# Editing a nanobody against a Tr-type G domain-containing protein

The starting design is a nanobody (VHH) that rests its three CDR loops and a framework tryptophan against a helix, a strand and nearby loops of its target, a Tr-type G domain-containing protein from Bacteroidota.

Target sequence, possibly a single domain: MEIIVLEGHSNKGKTTTIGLLHQILLQNGGTSTNKQPLGGDQNDFSDIVVNYKNLKIAIFTMGDNSTSISQAIVQYDSLGCNFFICSLSTGTPKIRAHNRINQYQNTRIQKTLSSQNISENQANNNDANQLFQLI

Starting nanobody: EVQLVESGGGLVQAGGSLRLFCAASGFTFSSLDMAWLRQAPGKRREWVALIFSSGITVYAKSVKDRFTISRDNAKNTVSLQMNSLKPEDTAIYFCAKFHLGGASFFSSWGQGTQVTVSS

Co-folded model of the target and the binder:
Amino acid sequence: MEIIVLEGHSNKGKTTTIGLLHQILLQNGGTSTNKQPLGGDQNDFSDIVVNYKNLKIAIFTMGDNSTSISQAIVQYDSLGCNFFICSLSTGTPKIRAHNRINQYQNTRIQKTLSSQNISENQANNNDANQLFQLI
Amino acid sequence: EVQLVESGGGLVQAGGSLRLFCAASGFTFSSLDMAWLRQAPGKRREWVALIFSSGITVYAKSVKDRFTISRDNAKNTVSLQMNSLKPEDTAIYFCAKFHLGGASFFSSWGQGTQVTVSS
């Protein structure tokens, strides 16, 4: 299983960006199995997307909880997922999550922030497309 | 709460077929994701097949193309058709609820049904 991590500060569009990636996967022949809300204020969710390149693609956006991320990685790996795509909030150590992620082939992508030259929507779409190119 | 009862286990020769049944009660079955798991002697319990409420199915690599999971929402049942059985398929088979995003993916399994595949 390969792990793709979108890193950045809380409330900076990580969940929205991974939501856009989810839509891109469905638009390119992927099928959602059963998208589940994970609770909290961020509209976090989980899913397994199937049928895109015959892959099982796990999505888990609860990036603020190091223990939950570490447990989810083990659980989705046990289901034979080829990719695990998550967010990871910066600003606190997240030691359990990092230790687990580092046991796998992994790619870390930094969240692009909006600026004078890039709207929030543009930044999120650009990051979602960057994540999509890694699958 | 959900109650699950597995049945249809037995002794079968290698290369044979068997169909397992899971009867569910005490809930809205059509909205649940369901699974079959198995536990061989001295081994951990492992999932073999998933069926989502949408009807989408996912299989473990060891059973893909040999096993078929199905559901009957009118009868509140989940079935597992097992073809081309091998001695390594010998296990206790459990039906369970399956859900993403929890602390555990599987819950509420029954007592299981024994499947024994002889060479």
């Amino acid at each position: 299983m390969e792990i793709i991590v979108l890193e950045g500060h809380s409330n900076k569009g990580k969940t929205t960006t991974i939501g856009l990636l989810h839509q891109i996967l469905l638009q390119n022949g992927g099928t959602s199995t059963n998208k589940q809300p994970l609770g909290g204020d961020q509209n976090d969710f989980s899913d397994i997307v199937v049928n895109y390149k015959n892959l099982k693609i796990a999505i888990f956006t609860m990036g603020d909880n190091s223990t939950s991320i570490s447990q989810a990685i083990v659980q989705y790996d046990s289901l034979g997922c080829n990719f695990f795509i998550c967010s990871l909030s910066t600003g606190t150590p997240k030691i359990r999550a990092h230790n687990r992620i580092n046991q796998y082939q992994n790619t870390r992508i930094q969240k692009t922030l909006s600026s004078q030259n890039i709207s929030e929507n543009q930044a999120n779409n650009n990051d979602a497309n960057q994540l999509f190119q890694l699958i | 709460e959900v109650q699950l009862v597995e049945s249809g286990g037995g002794l079968v020769q290698a290369g044979g077929s068997l169909r397992l049944f899971c009867a569910a009660s005490g809930f809205t079955f059509s909205s649940l994701d369901m699974a079959w798991l198995r536990q061989a002697p001295g081994k951990r319990r492992e999932w073999v097949a998933l069926i989502f409420s949408s009807g989408i199915t996912v299989y473990a690599k060891s059973v893909k193309d040999r096993f078929t999971i199905s559901r009957d929402n009118a009868k509140n049942t989940v079935s597992l058709q097992m073809n081309s059985l091998k001695p390594e398929d010998t296990a206790i088979y459990f039906c369970a609820k399956f859900h993403l995003g929890g602390a555990s993916f599987f819950s509420s399994w029954g007592q299981g049904t024994q499947v024994t595949v002889s060479s």

Numbering runs sequentially along each chain and follows no antibody scheme. All structures and binding outcomes here are computed, not measured.

At the target helix, binder residues W47, F98 and F105 gather around target L79. Binder L100 bridges strand and helix, while binder D33, F52 and I56 meet the loop around target T33 and N34. Each variant is compared with the parent sequence, the best design so far.

## F52Y, S53P and F105L

Binder F52 lies against target T33 and N34, S53 grazes target N34, and F105 covers target Q75, Y76 and L79. If F52Y, S53P and F105L were made, binding would probably be severely compromised. The variant has no reliable placement on the target, so the edits' effects cannot be separated.

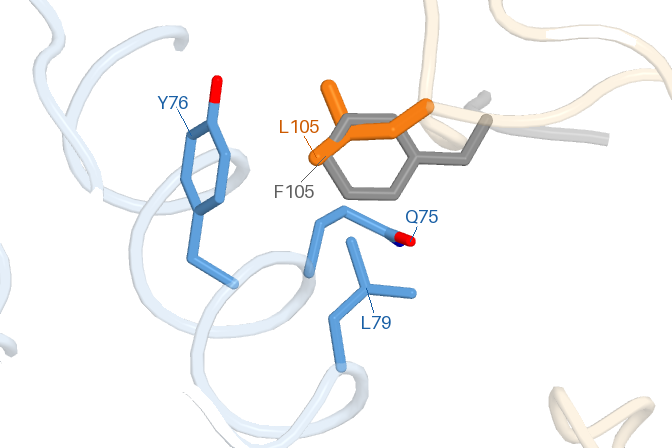
F105L beside target Q75, Y76 and L79, with the old side chain gray, the new one orange and target residues blue. These views use one predicted model apiece and draw its polar contacts as dashes; the description keeps to bonds found in a majority of the models.

## F52N, S54L and F105W

This variant shrinks F52 at the target loop, enlarges F105 at the helix, and puts leucine in place of S54, which brushes target T33. After these edits, the binder is predicted to show a large loss in affinity. Again no dependable pose emerges, leaving the cause open.

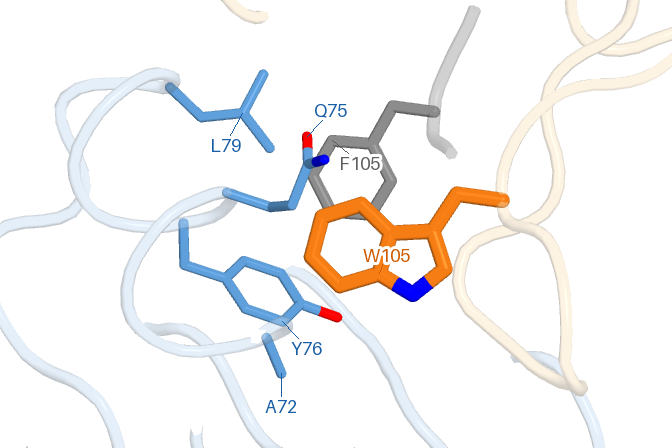
F105W beside target A72, Q75, Y76 and L79.

## V58F

Binder V58, in CDR2, touches only target K56. As a result of V58F, a great deal of predicted affinity is gained, and this variant becomes the parent sequence. The ring reaches target T33, I48 and V50 as well as K56, although binder F52 and I56 each lose a loop contact. Phenylalanine probably covers a nonpolar patch that valine is too short to reach.

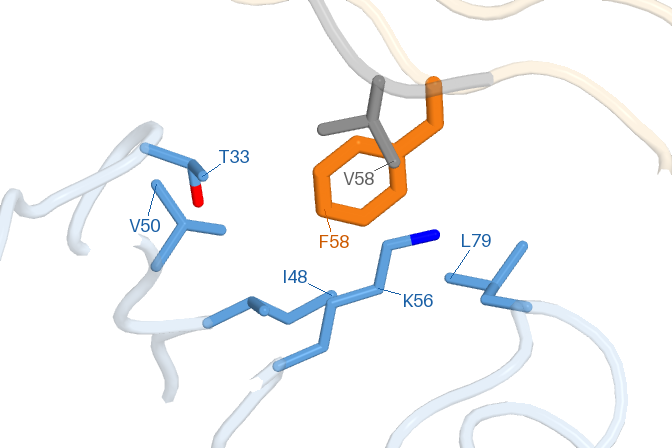
V58F beside target T33, I48, V50 and K56.

## F58V and H99D

F58V restores valine at that patch, while H99D replaces a CDR3 histidine resting on target Q36. What happens to modelled binding is that it falls sharply. V58 keeps only target K56, D99 has no steady partner, and binder S54 and L100 lose hydrogen bonds. Undoing the previous gain likely explains much of this, though H99D may contribute.

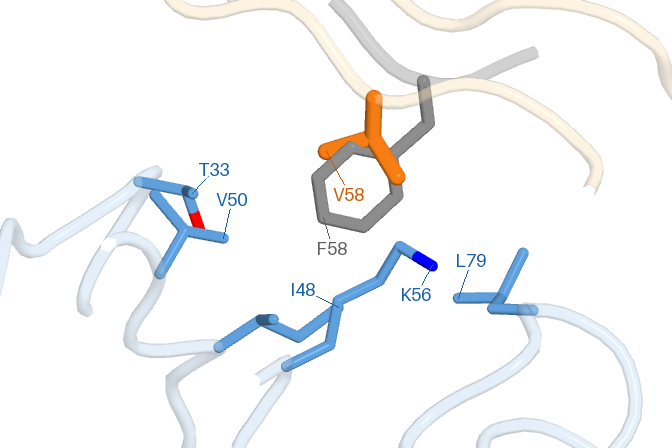
F58V beside target T33, I48, V50 and K56.

## S54K, F58L and G102S

Binder S54 hydrogen-bonds to the backbone of target T33, F58 covers its patch, and G102 skims target Q75. If S54K, F58L and G102S were made, binding would probably be about the same, so the parent sequence stays. K54 bonds to the backbone of target S32, and L58 touches only target K56. The contacts do not explain why losing the ring costs so little; another edit may compensate.

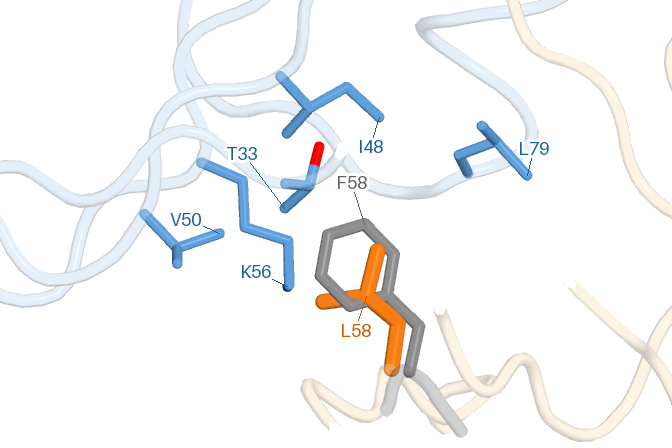
F58L beside target T33, I48, V50 and K56.

## F98D

Binder F98, in CDR3, leans on target L79. After F98D, the binder is expected to show far lower affinity than the parent sequence. It has no trustworthy pose. A short, charged side chain is presumably a poor partner for leucine, because it covers less surface and is costly to remove from water.

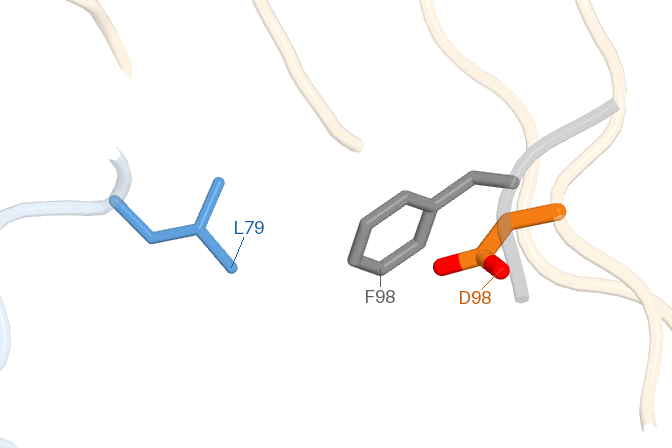
F98D beside target L79, with the variant laid onto the parent sequence's pose.

## S54K and L100M

Binder S54 bonds to the backbone of target T33. L100 sits against target D47, I48 and Y76, and its backbone bonds to that tyrosine. With S54K and L100M, predicted affinity is gained, and both edits carry forward. K54 bonds to the backbone of target S32, while M100 adds target N34 but gives up the backbone bond. Methionine's long, flexible chain may suit this junction of loop, strand and helix, though neither edit is tested alone.

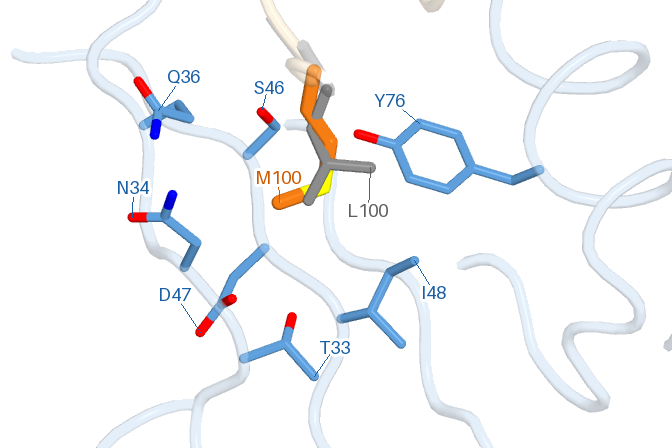
L100M beside target N34, D47, I48 and Y76.

## D33L and F58W

Binder D33, in CDR1, hydrogen-bonds to target N34, and F58 now contacts target I48, V50 and K56. With D33L and F58W, computed binding goes down steeply. W58 keeps the same partners, but L33 hardly reaches target N34, and binder M100 loses target N34 and D47. The missing hydrogen bond is a plausible cause, although the bulkier ring may also matter.

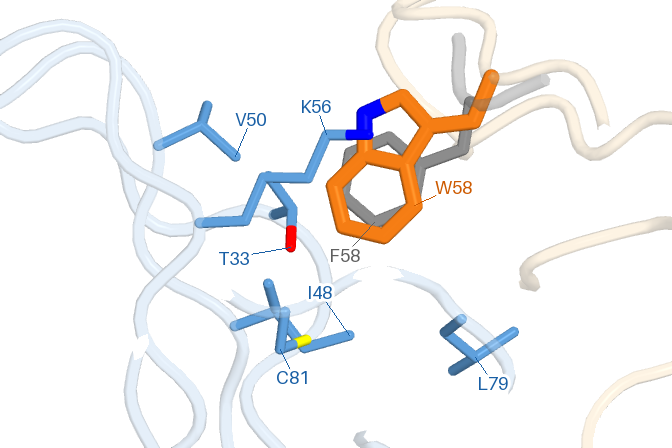
F58W beside target I48, V50, K56 and C81.

## S53R and M100L

Binder S53 has no steady contact, while M100 spans target N34, D47, I48 and Y76. If S53R and M100L were made, binding would probably be weakened. R53 hydrogen-bonds to target N34, while L100 loses that residue and regains its backbone bond to target Y76. This fits a preference for methionine, but the arginine could carry its own cost.

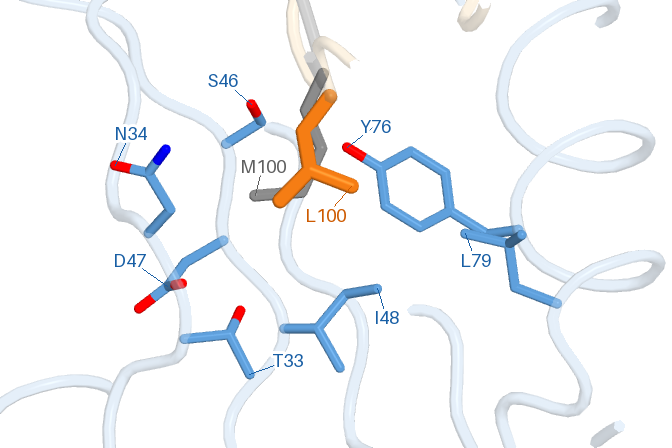
M100L beside target N34, D47, I48 and Y76.

## M100N and F105K

These edits put polar side chains in place of binder M100 and F105, which share target Y76 and cover the strand and helix. After both, the binder is predicted to show a large loss in affinity. N100 hydrogen-bonds to target Y76 and K105 to target S78, but of their packing only target Q75 remains. The new bonds apparently cannot repay the lost nonpolar contact.

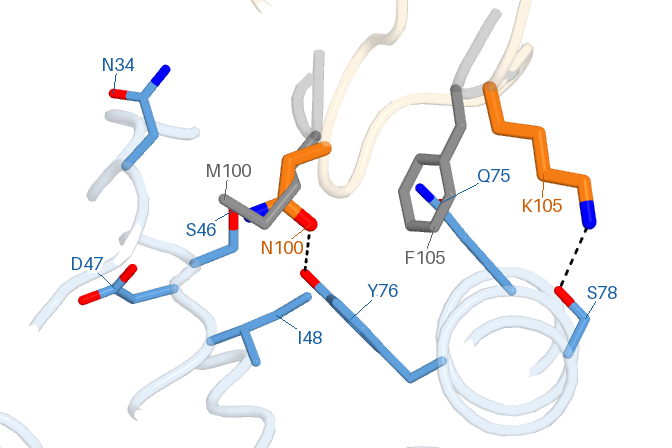
M100N and F105K beside target I48, Q75, Y76 and S78.

## F52Q and M100Y

Binder F52 rests on target T33, and M100 lies across the target strand. As a result of F52Q and M100Y, much of the expected affinity is lost. The variant finds no convincing pose. Tyrosine may be too broad for methionine's space, or the ring at 52 may be missed.

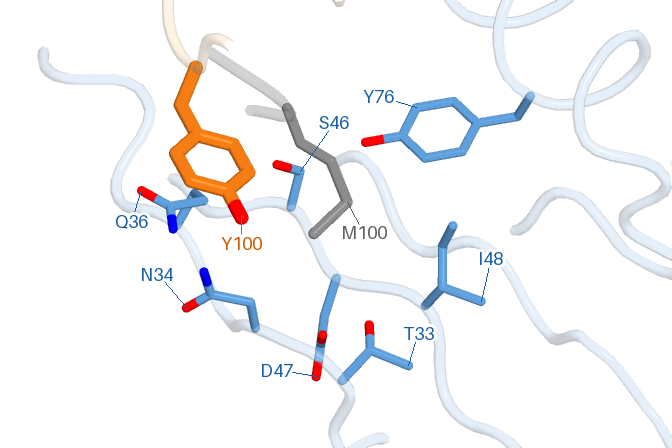
M100Y beside target N34, D47, I48 and Y76, with the variant laid onto the parent sequence's pose.

## H99S, G101A and S104T

In the parent sequence's CDR3, H99 and G101 have no steady target contact, and S104 grazes target Q75. What happens to predicted binding with H99S, G101A and S104T is that it goes up, and all three are kept. A101 now touches target Q36, and the backbones of binder M100 and F105 bond to target S46 and Q75, respectively. S99 and T104 add no contacts themselves, so the edits may together settle the loop into a better shape.

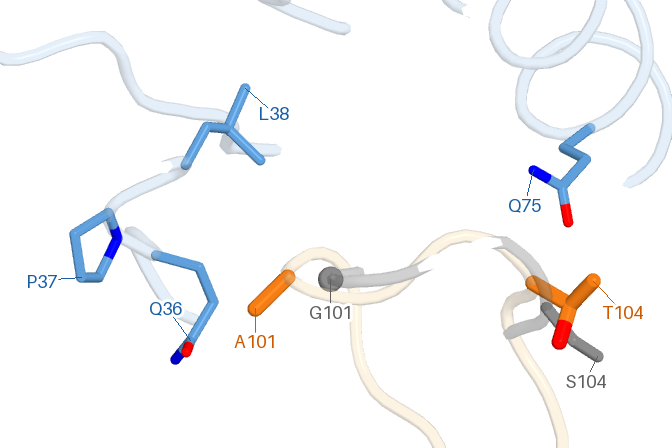
G101A and S104T beside target Q36, P37, L38 and Q75.

## F105V

Binder F105 covers target Q75, Y76 and L79 and makes that new backbone bond. If F105V were made, binding would probably be badly compromised. V105 holds no steady contact, binder W47 loses target S78, and binder F98 loses target L79. The ring therefore seems to support the whole cluster on the helix.

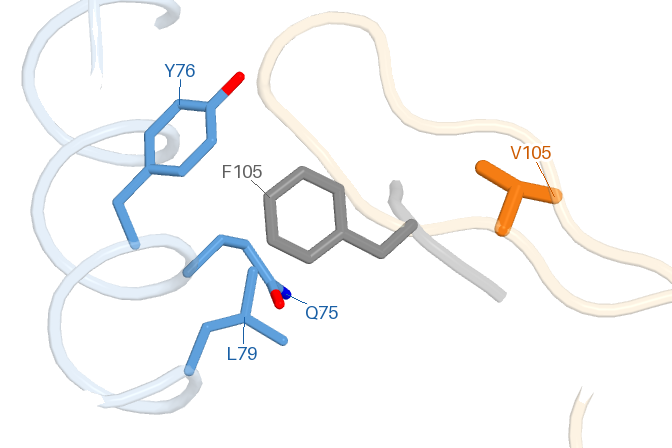
F105V beside target Q75, Y76 and L79.

## F58Y and F106Y

Each edit adds a hydroxyl, one to binder F58 on its nonpolar patch and one to F106, which just reaches target L79. After both, modelled affinity falls far below that of the parent sequence. Y58 trades its patch for target L79, and Y106 bonds to target Q75, while binder W47, A103 and F105 lose hydrogen bonds to the helix. Either hydroxyl, needing a polar partner, could have disturbed the fit.

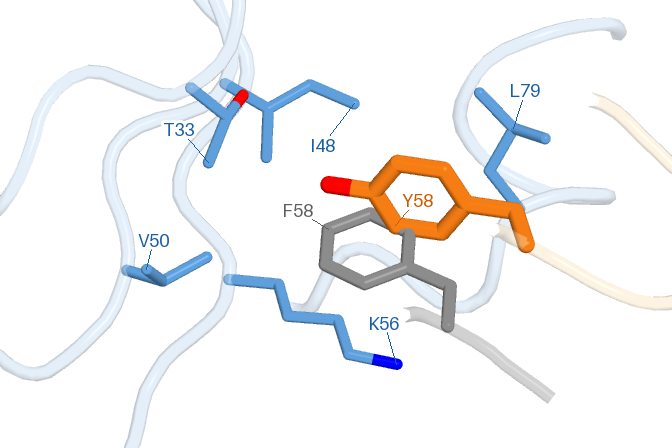
F58Y beside target I48, V50, K56 and L79.

## F58E and M100W

Binder F58 and M100 both touch target I48. With F58E and M100W, a great deal of predicted affinity is lost, and no reliable pose remains. A charge on the nonpolar patch and an oversized ring at the strand are both plausible causes.

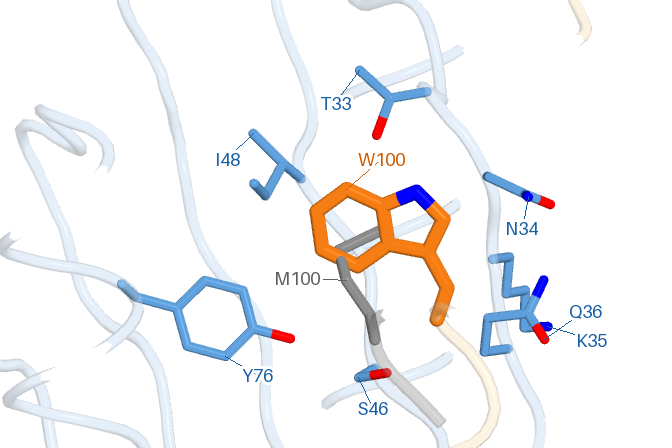
M100W beside target N34, S46, I48 and Y76, with the variant laid onto the parent sequence's pose.

## S31T

Binder S31, in CDR1, makes no lasting target contact. With S31T, computed binding essentially stays put, and the edit is not kept. T31 finds no partner either, which probably explains why its extra methyl matters so little.

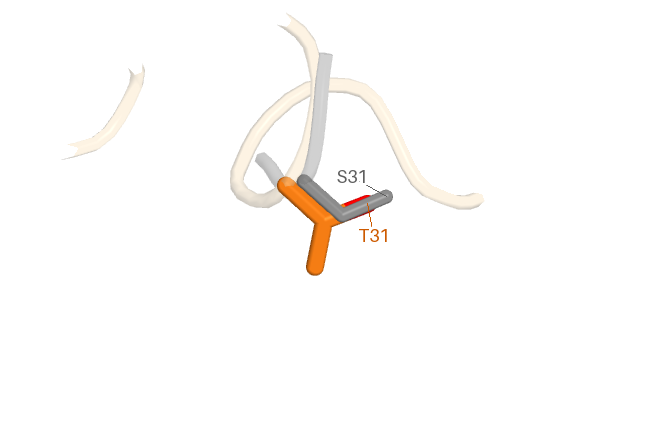
S31T, with no target residue close enough to be drawn.

## T104R

Binder T104 lightly brushes target Q75. If T104R were made, binding would probably be little changed, so the parent sequence stands. R104 makes the same glancing contact, suggesting that this side chain points mostly into solvent.

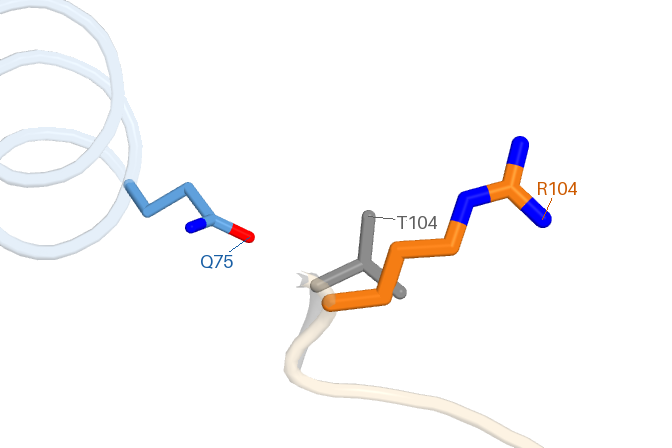
T104R beside target Q75.

## What this target wants from a binder

The best design carries S54K, V58F, H99S, L100M, G101A and S104T. It is predicted to bind far better than the start, with a confidently modelled interface.

Final nanobody: EVQLVESGGGLVQAGGSLRLFCAASGFTFSSLDMAWLRQAPGKRREWVALIFSKGITFYAKSVKDRFTISRDNAKNTVSLQMNSLKPEDTAIYFCAKFSMAGATFFSSWGQGTQVTVSS

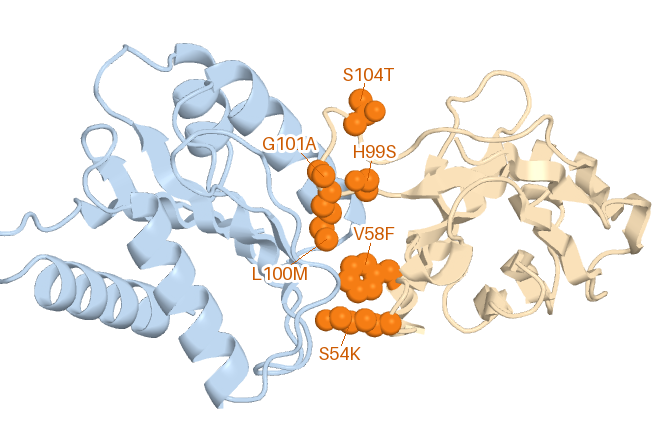
The final complex, with the target pale blue, the binder pale orange and side chains that differ from the start as orange spheres.

The predictions favor phenylalanine at three binder positions, each supported by a single edit: 58 on target I48, V50 and K56; 98 on target L79; and 105 on target Q75, Y76 and L79. Binder W47 completes the helix contact but is untested.

Less certainly, because the edits come in groups, they favor flexible methionine at 100, aspartate at 33 to bond with target N34, and phenylalanine at 52. Lysine at 54 is compatible with the target loop, and S99, A101 and T104 help as a set. Position 31 tolerates threonine, and 104 tolerates arginine.

The predictions argue against aspartate at 98 and valine at 105. Variants with tyrosine, tryptophan or glutamate at 58, or large rings at 100, also fare poorly, though always alongside other edits. Overall, they favor keeping the nonpolar contacts closely fitted and avoiding new hydrogen bonds that come at their expense.